Scientist: What surface does this nanobody cover on its target, a CN hydrolase domain-containing protein from Chloroflexota?

Target: MSTSIPSFNQYRVAAIQYEPTLGEKEKNVTALLRLVEEAAQHDARLIVLPEMATTGYCWESRSEVAPYVEPIPGPTTERFQQVAARYGSIIALGLPEVDPTTDVYYNSLALLGPEGVIGTYRKIHSYIAEPRWARVAGRKIT

Starting nanobody: DVQLQASGGGSVQAGGSLRLSCVASQNISDFKFVGWYRQVPGSQRERVALIYGDFIEYAGSVEGRFTISRDNAKNSIYLQMNNLKPEDSAVYYCRAFNEYGYWGQGTQVTVSS

This is the structural model for those sequences.
């Protein structure tokens, strides 16, 4: 069900360029929050961060990533969601996730809006990527 | 090896209250998160409440009625359940998680209308 309206609905979209320092979650999150807030202040309505932005990507084992995984929602998504609420923005945040019911780890994207988590996407692989610490999921952001 | 001992279940009429307790065999401040889950027969175990540091999250069905808390000095996790409804009837399990999760034994909560 969609409304067909001629488009003056232009939004600014920001893609954050950030190279995370591996394993430095609080440093990365602090830097990303500043960048996201700057983008939101300049009327970016959709702000997209890199995959695994909070921690870096190159993990070899469950034990190495274990200190950094969080549930979604969780402490890190809440911090970014507060920016989304303050500015009316949508933020796509990549982070390592643990499902607190199953203990399974995922490379996840959280879509955060002013009212909370809009959805999550657990990375879909073609069978090979991240076999050492993350489970392939078939779920999509809706 | 971590052991979790849950207690406080019982039978109560709708509108009543219960407080569940869970005592850990080691310092609960060492865990990334702690929580309460519940399960009715034939269903999957569902998350009821979760604490991660100062972050607390509740299932929508219990928000405003249940309060999770922790007491690091007593190595204990609590679930205060107020305004209980028949649909809250379940076996309740506590959990503590670091790299791996540990389950308590369940305690039965039965809410009669």

Colleague: It covers a proline-rich patch of loops and short helices, from the target's Arg62 to Glu78, and a neighbouring strand-loop-strand segment from Val98 to Tyr105. Numbering runs sequentially along each chain, without an antibody scheme. The structures and binding outcomes all come from computer prediction, not measurement.

Scientist: The starting nanobody is the current lead. What does the mutation Leu50Ile do in its CDR2?

Colleague: It scores below the lead. Leu50 rests against the target's Pro71, whereas the variant has no reliable predicted placement. Isoleucine is equally hydrophobic but branches nearer the backbone, so shape may matter here.

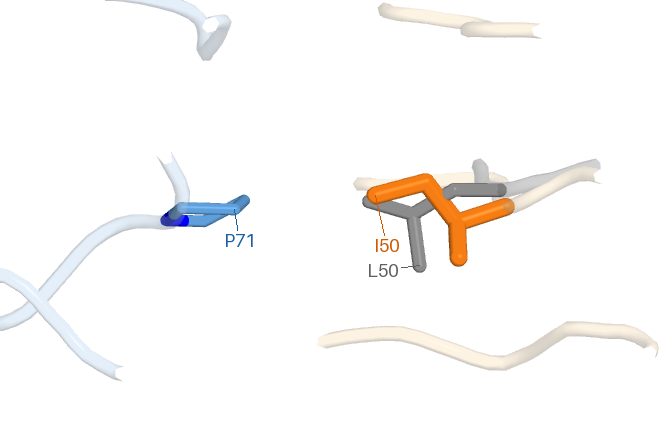
Leu50Ile beside the target's Pro71, with the old side chain gray, the new one orange and target residues blue. These views use one predicted model apiece and draw its polar contacts as dashes; the discussion ignores those that don't recur across predictions.

Scientist: And Glu99Asp, in CDR3?

Colleague: The modelled interface deteriorates sharply. Glu99 hydrogen-bonds through its backbone to the target's Arg62 and Tyr105, also bonds to Ser63, and lies against Ala66. With aspartate, the model cannot settle on a binding position. The charge is unchanged, so the shorter reach or different backbone preferences may be responsible.

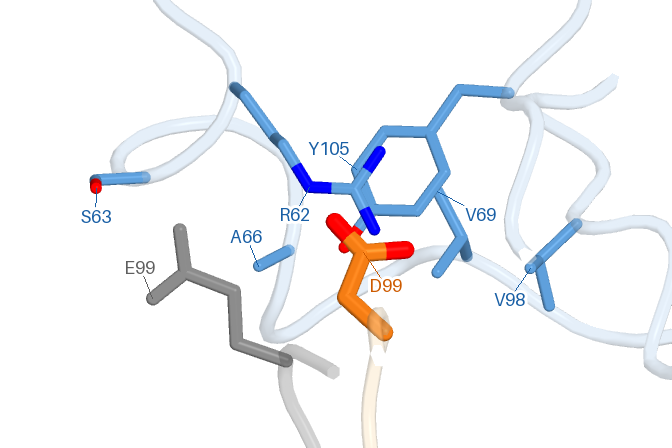
Glu99Asp overlaid on the earlier pose, near the target's Arg62, Ser63, Ala66 and Tyr105.

Scientist: What about Phe33Tyr + Leu50Phe + Phe55Tyr?

Colleague: That is predicted to weaken binding greatly. In the lead, Phe33 of CDR1 touches the target's Pro71, Val98 and Pro100, Leu50 shares Pro71, and Phe55 of CDR2 covers Pro73, Gly74, Pro75 and Glu78. All these side chains grow, but without a dependable pose I cannot single out a cause.

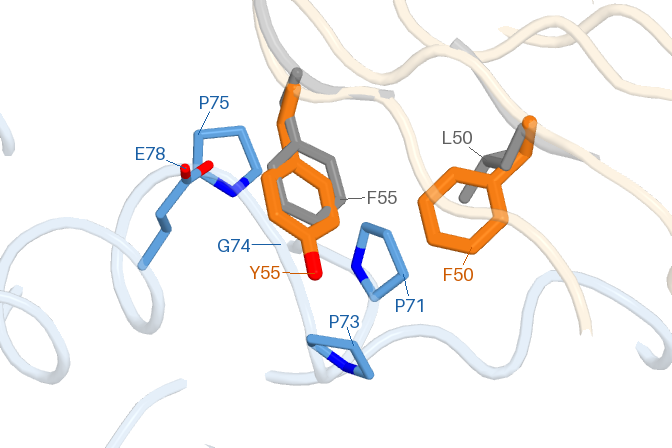
Phe55Tyr and Leu50Phe overlaid on the earlier pose, near the target's Pro71, Pro73, Pro75 and Glu78.

Scientist: How does Lys32Pro + Phe55Tyr + Tyr100Ser fare?

Colleague: It scores far below the lead. The binder's Lys32, in CDR1, hydrogen-bonds to the target's backbone at Ala66, Pro67 and Val69, and its Tyr100, in CDR3, leans on Arg62. Proline cannot donate hydrogen bonds and serine offers little packing surface. Either could matter, though the variant's placement is too uncertain to tell.

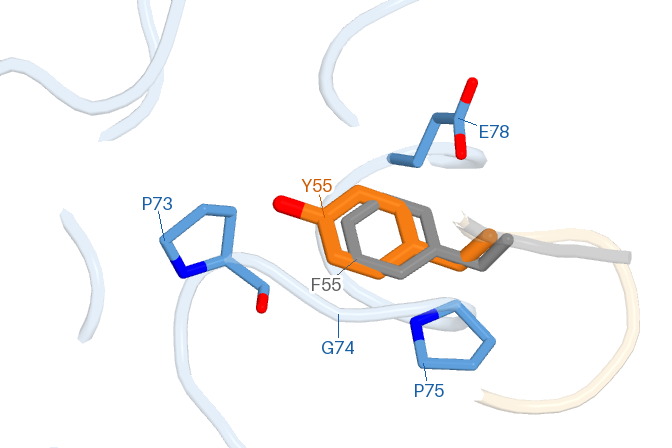
Phe55Tyr overlaid on the earlier pose, beside the target's Pro73, Gly74, Pro75 and Glu78.

Scientist: Suppose the round is Phe33Leu + Phe55Tyr + Gly101Ala?

Colleague: The modelled interface deteriorates badly, and no credible pose emerges. Leucine removes the flat ring that meets the target's Pro71 and Pro100. Alanine adds a methyl group where the binder's Gly101, in CDR3, makes a backbone hydrogen bond to the target's Asp103. Their effects cannot be separated from that of Phe55Tyr.

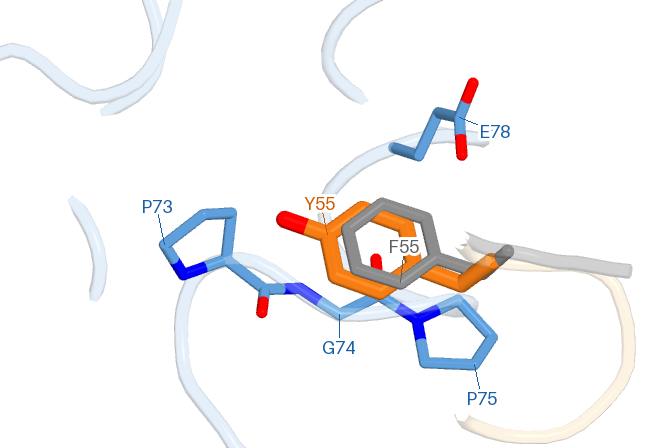
Phe55Tyr superimposed on the earlier pose, with the target's Pro73 to Pro75 and Glu78.

Scientist: And Leu50Tyr + Phe55Arg + Tyr100Ser?

Colleague: Binding is predicted to weaken substantially. The mutations put a hydroxyl-bearing ring by the target's Pro71, a charge by Pro73 and Pro75, and a much smaller residue by Arg62. Arginine could in principle pair with the target's Glu78, but there is no trustworthy pose to support that.

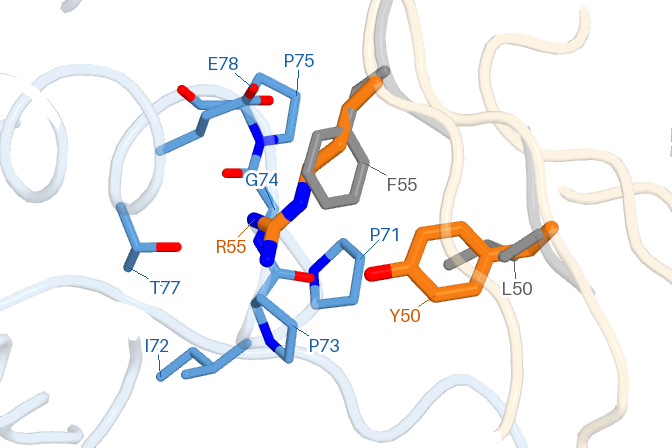
Phe55Arg and Leu50Tyr overlaid on the earlier pose, along the target's Pro71 to Pro75, Thr77 and Glu78.

Scientist: What happens with Lys32Ile + Phe55Tyr + Glu99Tyr?

Colleague: It scores well below the lead, with no convincing docking arrangement. Isoleucine lacks the amino group that Lys32 can offer the target's backbone, and tyrosine puts a bulky ring where Glu99 meets the target's Ser63 and Ala66. Phe55Tyr has always had company, so its own effect remains unknown.

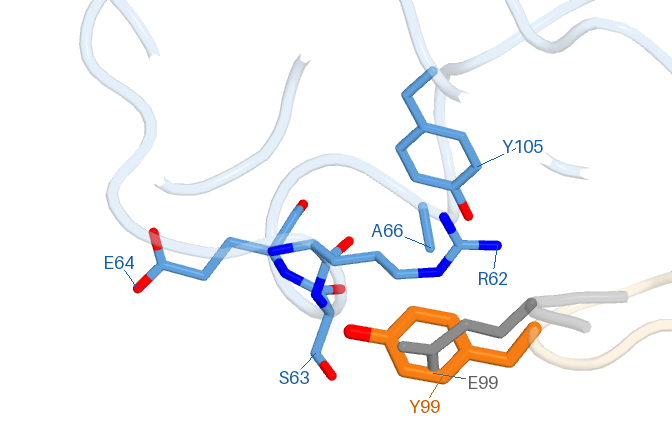
Glu99Tyr overlaid on the earlier pose, near the target's Arg62, Ser63, Ala66 and Tyr105.

Scientist: How about Leu50Phe + Tyr52Trp + Phe55Tyr, all in CDR2?

Colleague: The modelled interface improves, and this becomes the current lead. Phe50 keeps the contact with the target's Pro71, and Tyr55 still covers Pro73 through Pro75 and Glu78. Trp52 retains tyrosine's contacts with the target's Glu70, Pro71 and Pro75 and also reaches Val98. Aromatic faces pack well against proline rings, which may explain the gain, though the credit belongs to the set.

Elsewhere, the binder's framework Tyr37 gains a hydrogen bond to the target's Thr101, while Lys32 lets go of Ala66 and Val69.

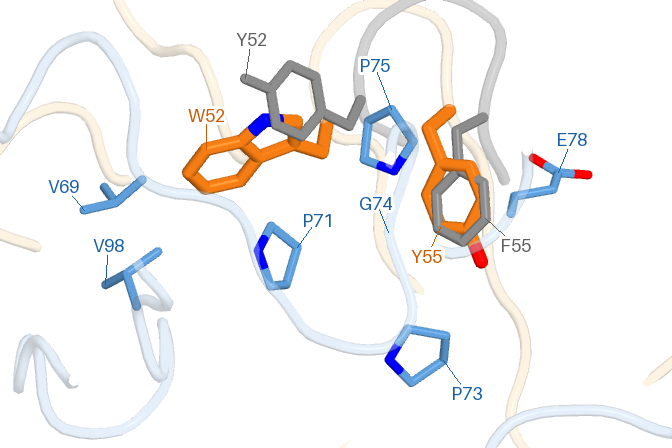
Tyr52Trp and Phe55Tyr with the target's Pro71, Pro73, Pro75, Glu78 and Val98.

Scientist: What does Phe33Tyr do by itself on that lead?

Colleague: It scores below the lead, so Phe33 stays. Either ring now sits against the target's Pro100. The binder's Trp52 picks up the target's Val69, but Glu99 loses a salt bridge to the target's Arg62 that the lead has. That loss may be the cost, although the local contacts don't explain it.

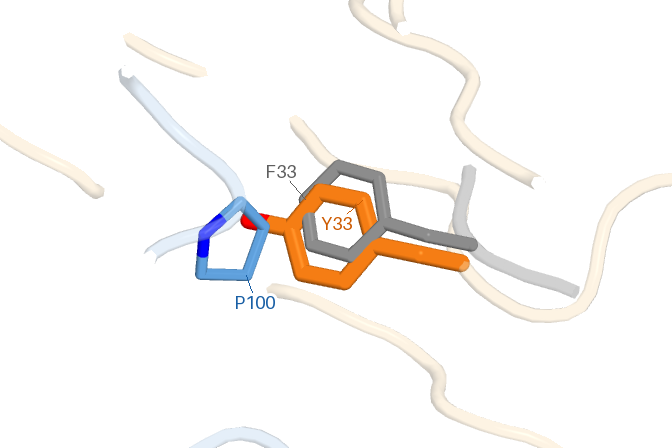
Phe33Tyr beside the target's Pro100.

Scientist: And Trp52Thr + Phe97Arg + Glu99Met?

Colleague: They are predicted to weaken binding severely, leaving the nanobody's position unresolved. Threonine removes the large ring over the target's Pro71 and Pro75, and methionine cannot form the salt bridge to Arg62. Arginine replaces a CDR3 ring that lies on the target's Val98 and Asp103. Any of them could contribute.

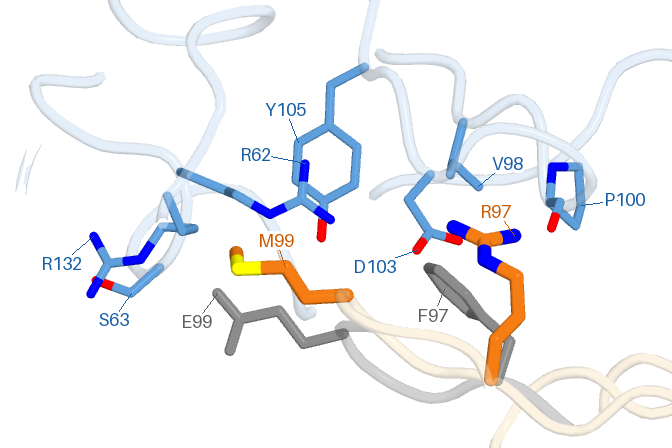
Phe97Arg and Glu99Met overlaid on the earlier pose, near the target's Arg62, Val98, Pro100 and Asp103.

Scientist: What comes of Glu57Ser + Phe97Arg + Tyr100Lys?

Colleague: This scores above the lead and replaces it. Arg97 gives up the target's Val98 but lies against Pro100 and forms a salt bridge with Asp103, despite sitting near the positive Arg62. Lys100 only grazes that aspartate, abandoning tyrosine's contacts with the target's Arg62 and Arg132. In CDR2, Ser57 just brushes the target's Pro73, as glutamate does.

The binder also loses Lys32's hydrogen bond to the target's Pro67 and Glu99's salt bridge. The new pairing with Asp103 plausibly outweighs these losses, but no variant isolates it.

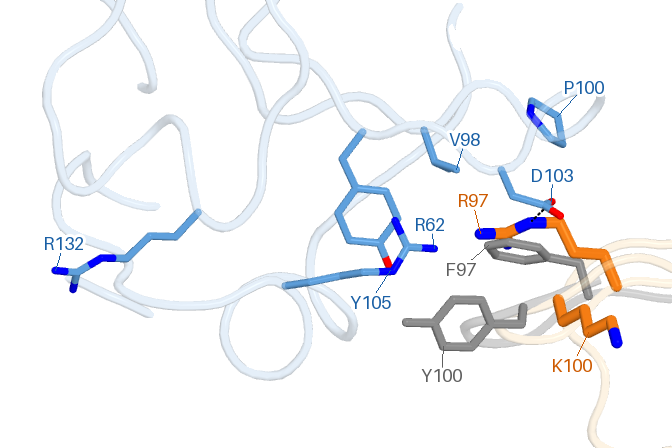
Phe97Arg and Tyr100Lys with the target's Arg62, Pro100, Asp103 and Arg132.

Scientist: What about Tyr55Gln + Arg95Lys + Arg97Phe?

Colleague: The modelled interface deteriorates markedly. In the lead, Arg95 of CDR3 hydrogen-bonds to the target's backbone at Pro100 and Thr101 and forms a salt bridge with Asp103. Lysine keeps the charge but lacks arginine's broad array of donors. Phe97 gives up its salt bridge, and Gln55 removes a ring from the target's prolines. The pose is too doubtful to apportion blame.

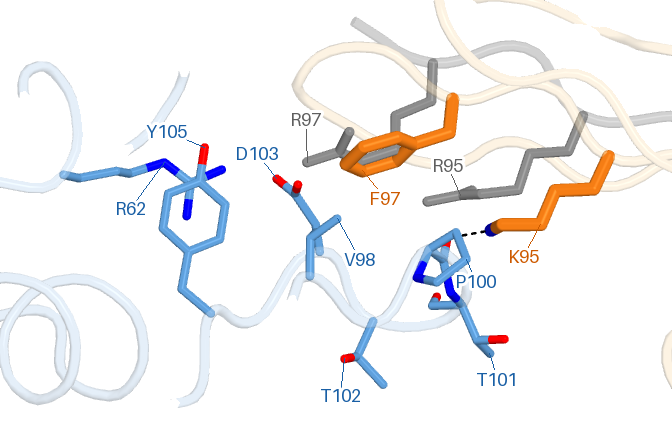
Arg97Phe and Arg95Lys near the target's Val98, Pro100, Thr101 and Asp103.

Scientist: And Gly101Asp alone?

Colleague: It is predicted to weaken binding heavily, with no reliable placement. The binder's Gly101 bonds through its backbone to the target's Asp103, so aspartate would bring like charges together. Crowding or lost backbone flexibility could also matter, which would fit the earlier round containing Gly101Ala.

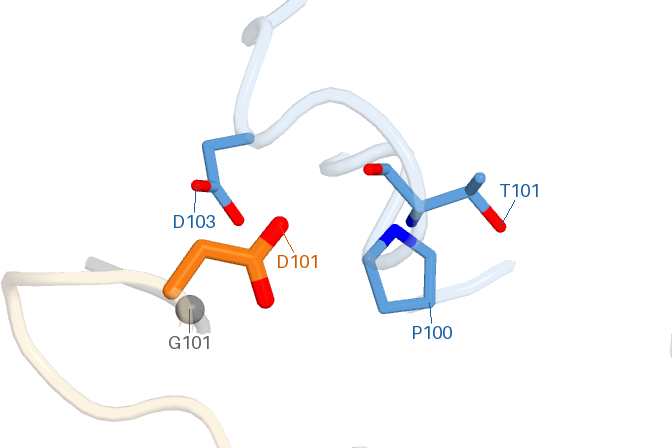
Gly101Asp overlaid on the earlier pose, near the target's Pro100, Thr101 and Asp103.

Scientist: What does Phe33Tyr do on the current lead?

Colleague: Here the modelled interface improves, and the mutation is carried forward. Tyr33 rests on the target's Pro100 just as phenylalanine does, so the contacts don't explain the gain. Possibly it helps that this lead no longer has the Glu99 salt bridge to lose. The same mutation can fare differently as its surroundings change.

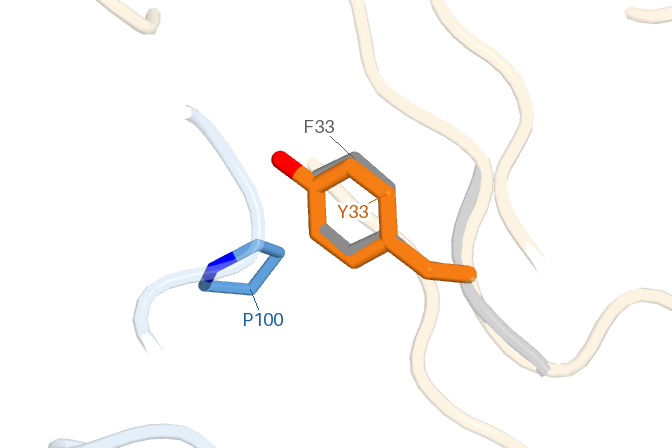
Phe33Tyr next to the target's Pro100.

Scientist: And Tyr33Asn?

Colleague: It scores far below the lead. Asparagine hardly reaches the target's Pro100, and the binder's Tyr37 loses its hydrogen bond to the target's Thr101. That suggests a ring at position 33 helps seat this loop of the target.

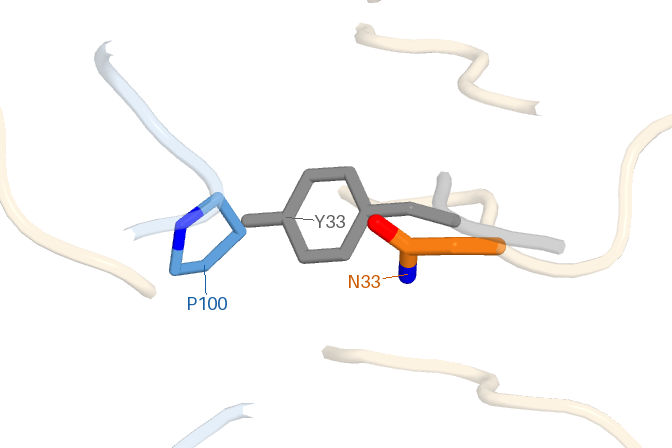
Tyr33Asn beside the target's Pro100.

Scientist: Which design comes out best overall?

Colleague: The one carrying Phe33Tyr + Leu50Phe + Tyr52Trp + Phe55Tyr + Glu57Ser + Phe97Arg + Tyr100Lys. It scores far above the start, and its interface is predicted with confidence.

Final nanobody: DVQLQASGGGSVQAGGSLRLSCVASQNISDFKYVGWYRQVPGSQRERVAFIWGDYISYAGSVEGRFTISRDNAKNSIYLQMNNLKPEDSAVYYCRARNEKGYWGQGTQVTVSS

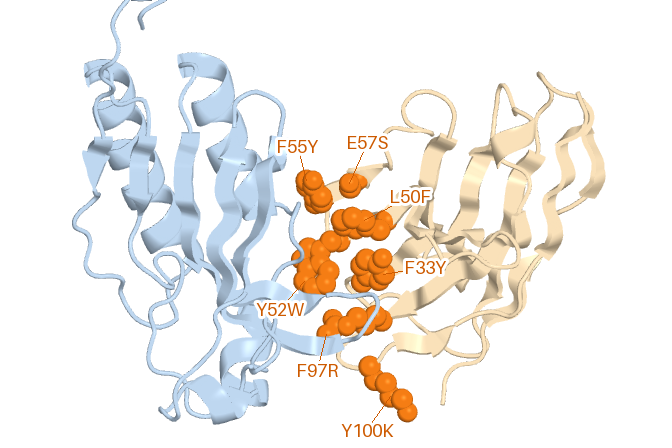
The whole final complex, with the target pale blue, the binder pale orange and side chains that differ from the start as orange spheres.

Scientist: So what does this target want from a binder?

Colleague: The predictions favor aromatic rings over its prolines: the binder's Phe50 and Trp52 on Pro71, Tyr55 on Pro73 and Pro75, and Tyr33 on Pro100, where the benefit of the hydroxyl depends on context. The framework's Tyr37 and Trp103 cover the target's Thr101. Around the target's Asp103 they favor arginines at binder positions 95 and 97 and glycine at 101, with Glu99 bonding through its backbone to the target's Arg62. Binder positions 32, 57 and 100 make little contact in the end.

The single mutations argue against isoleucine at binder position 50, aspartate at 99 or 101, and a small polar residue at 33. Replacing the rings at 52 and 55 also looks unfavorable, though that evidence comes only from combined mutations.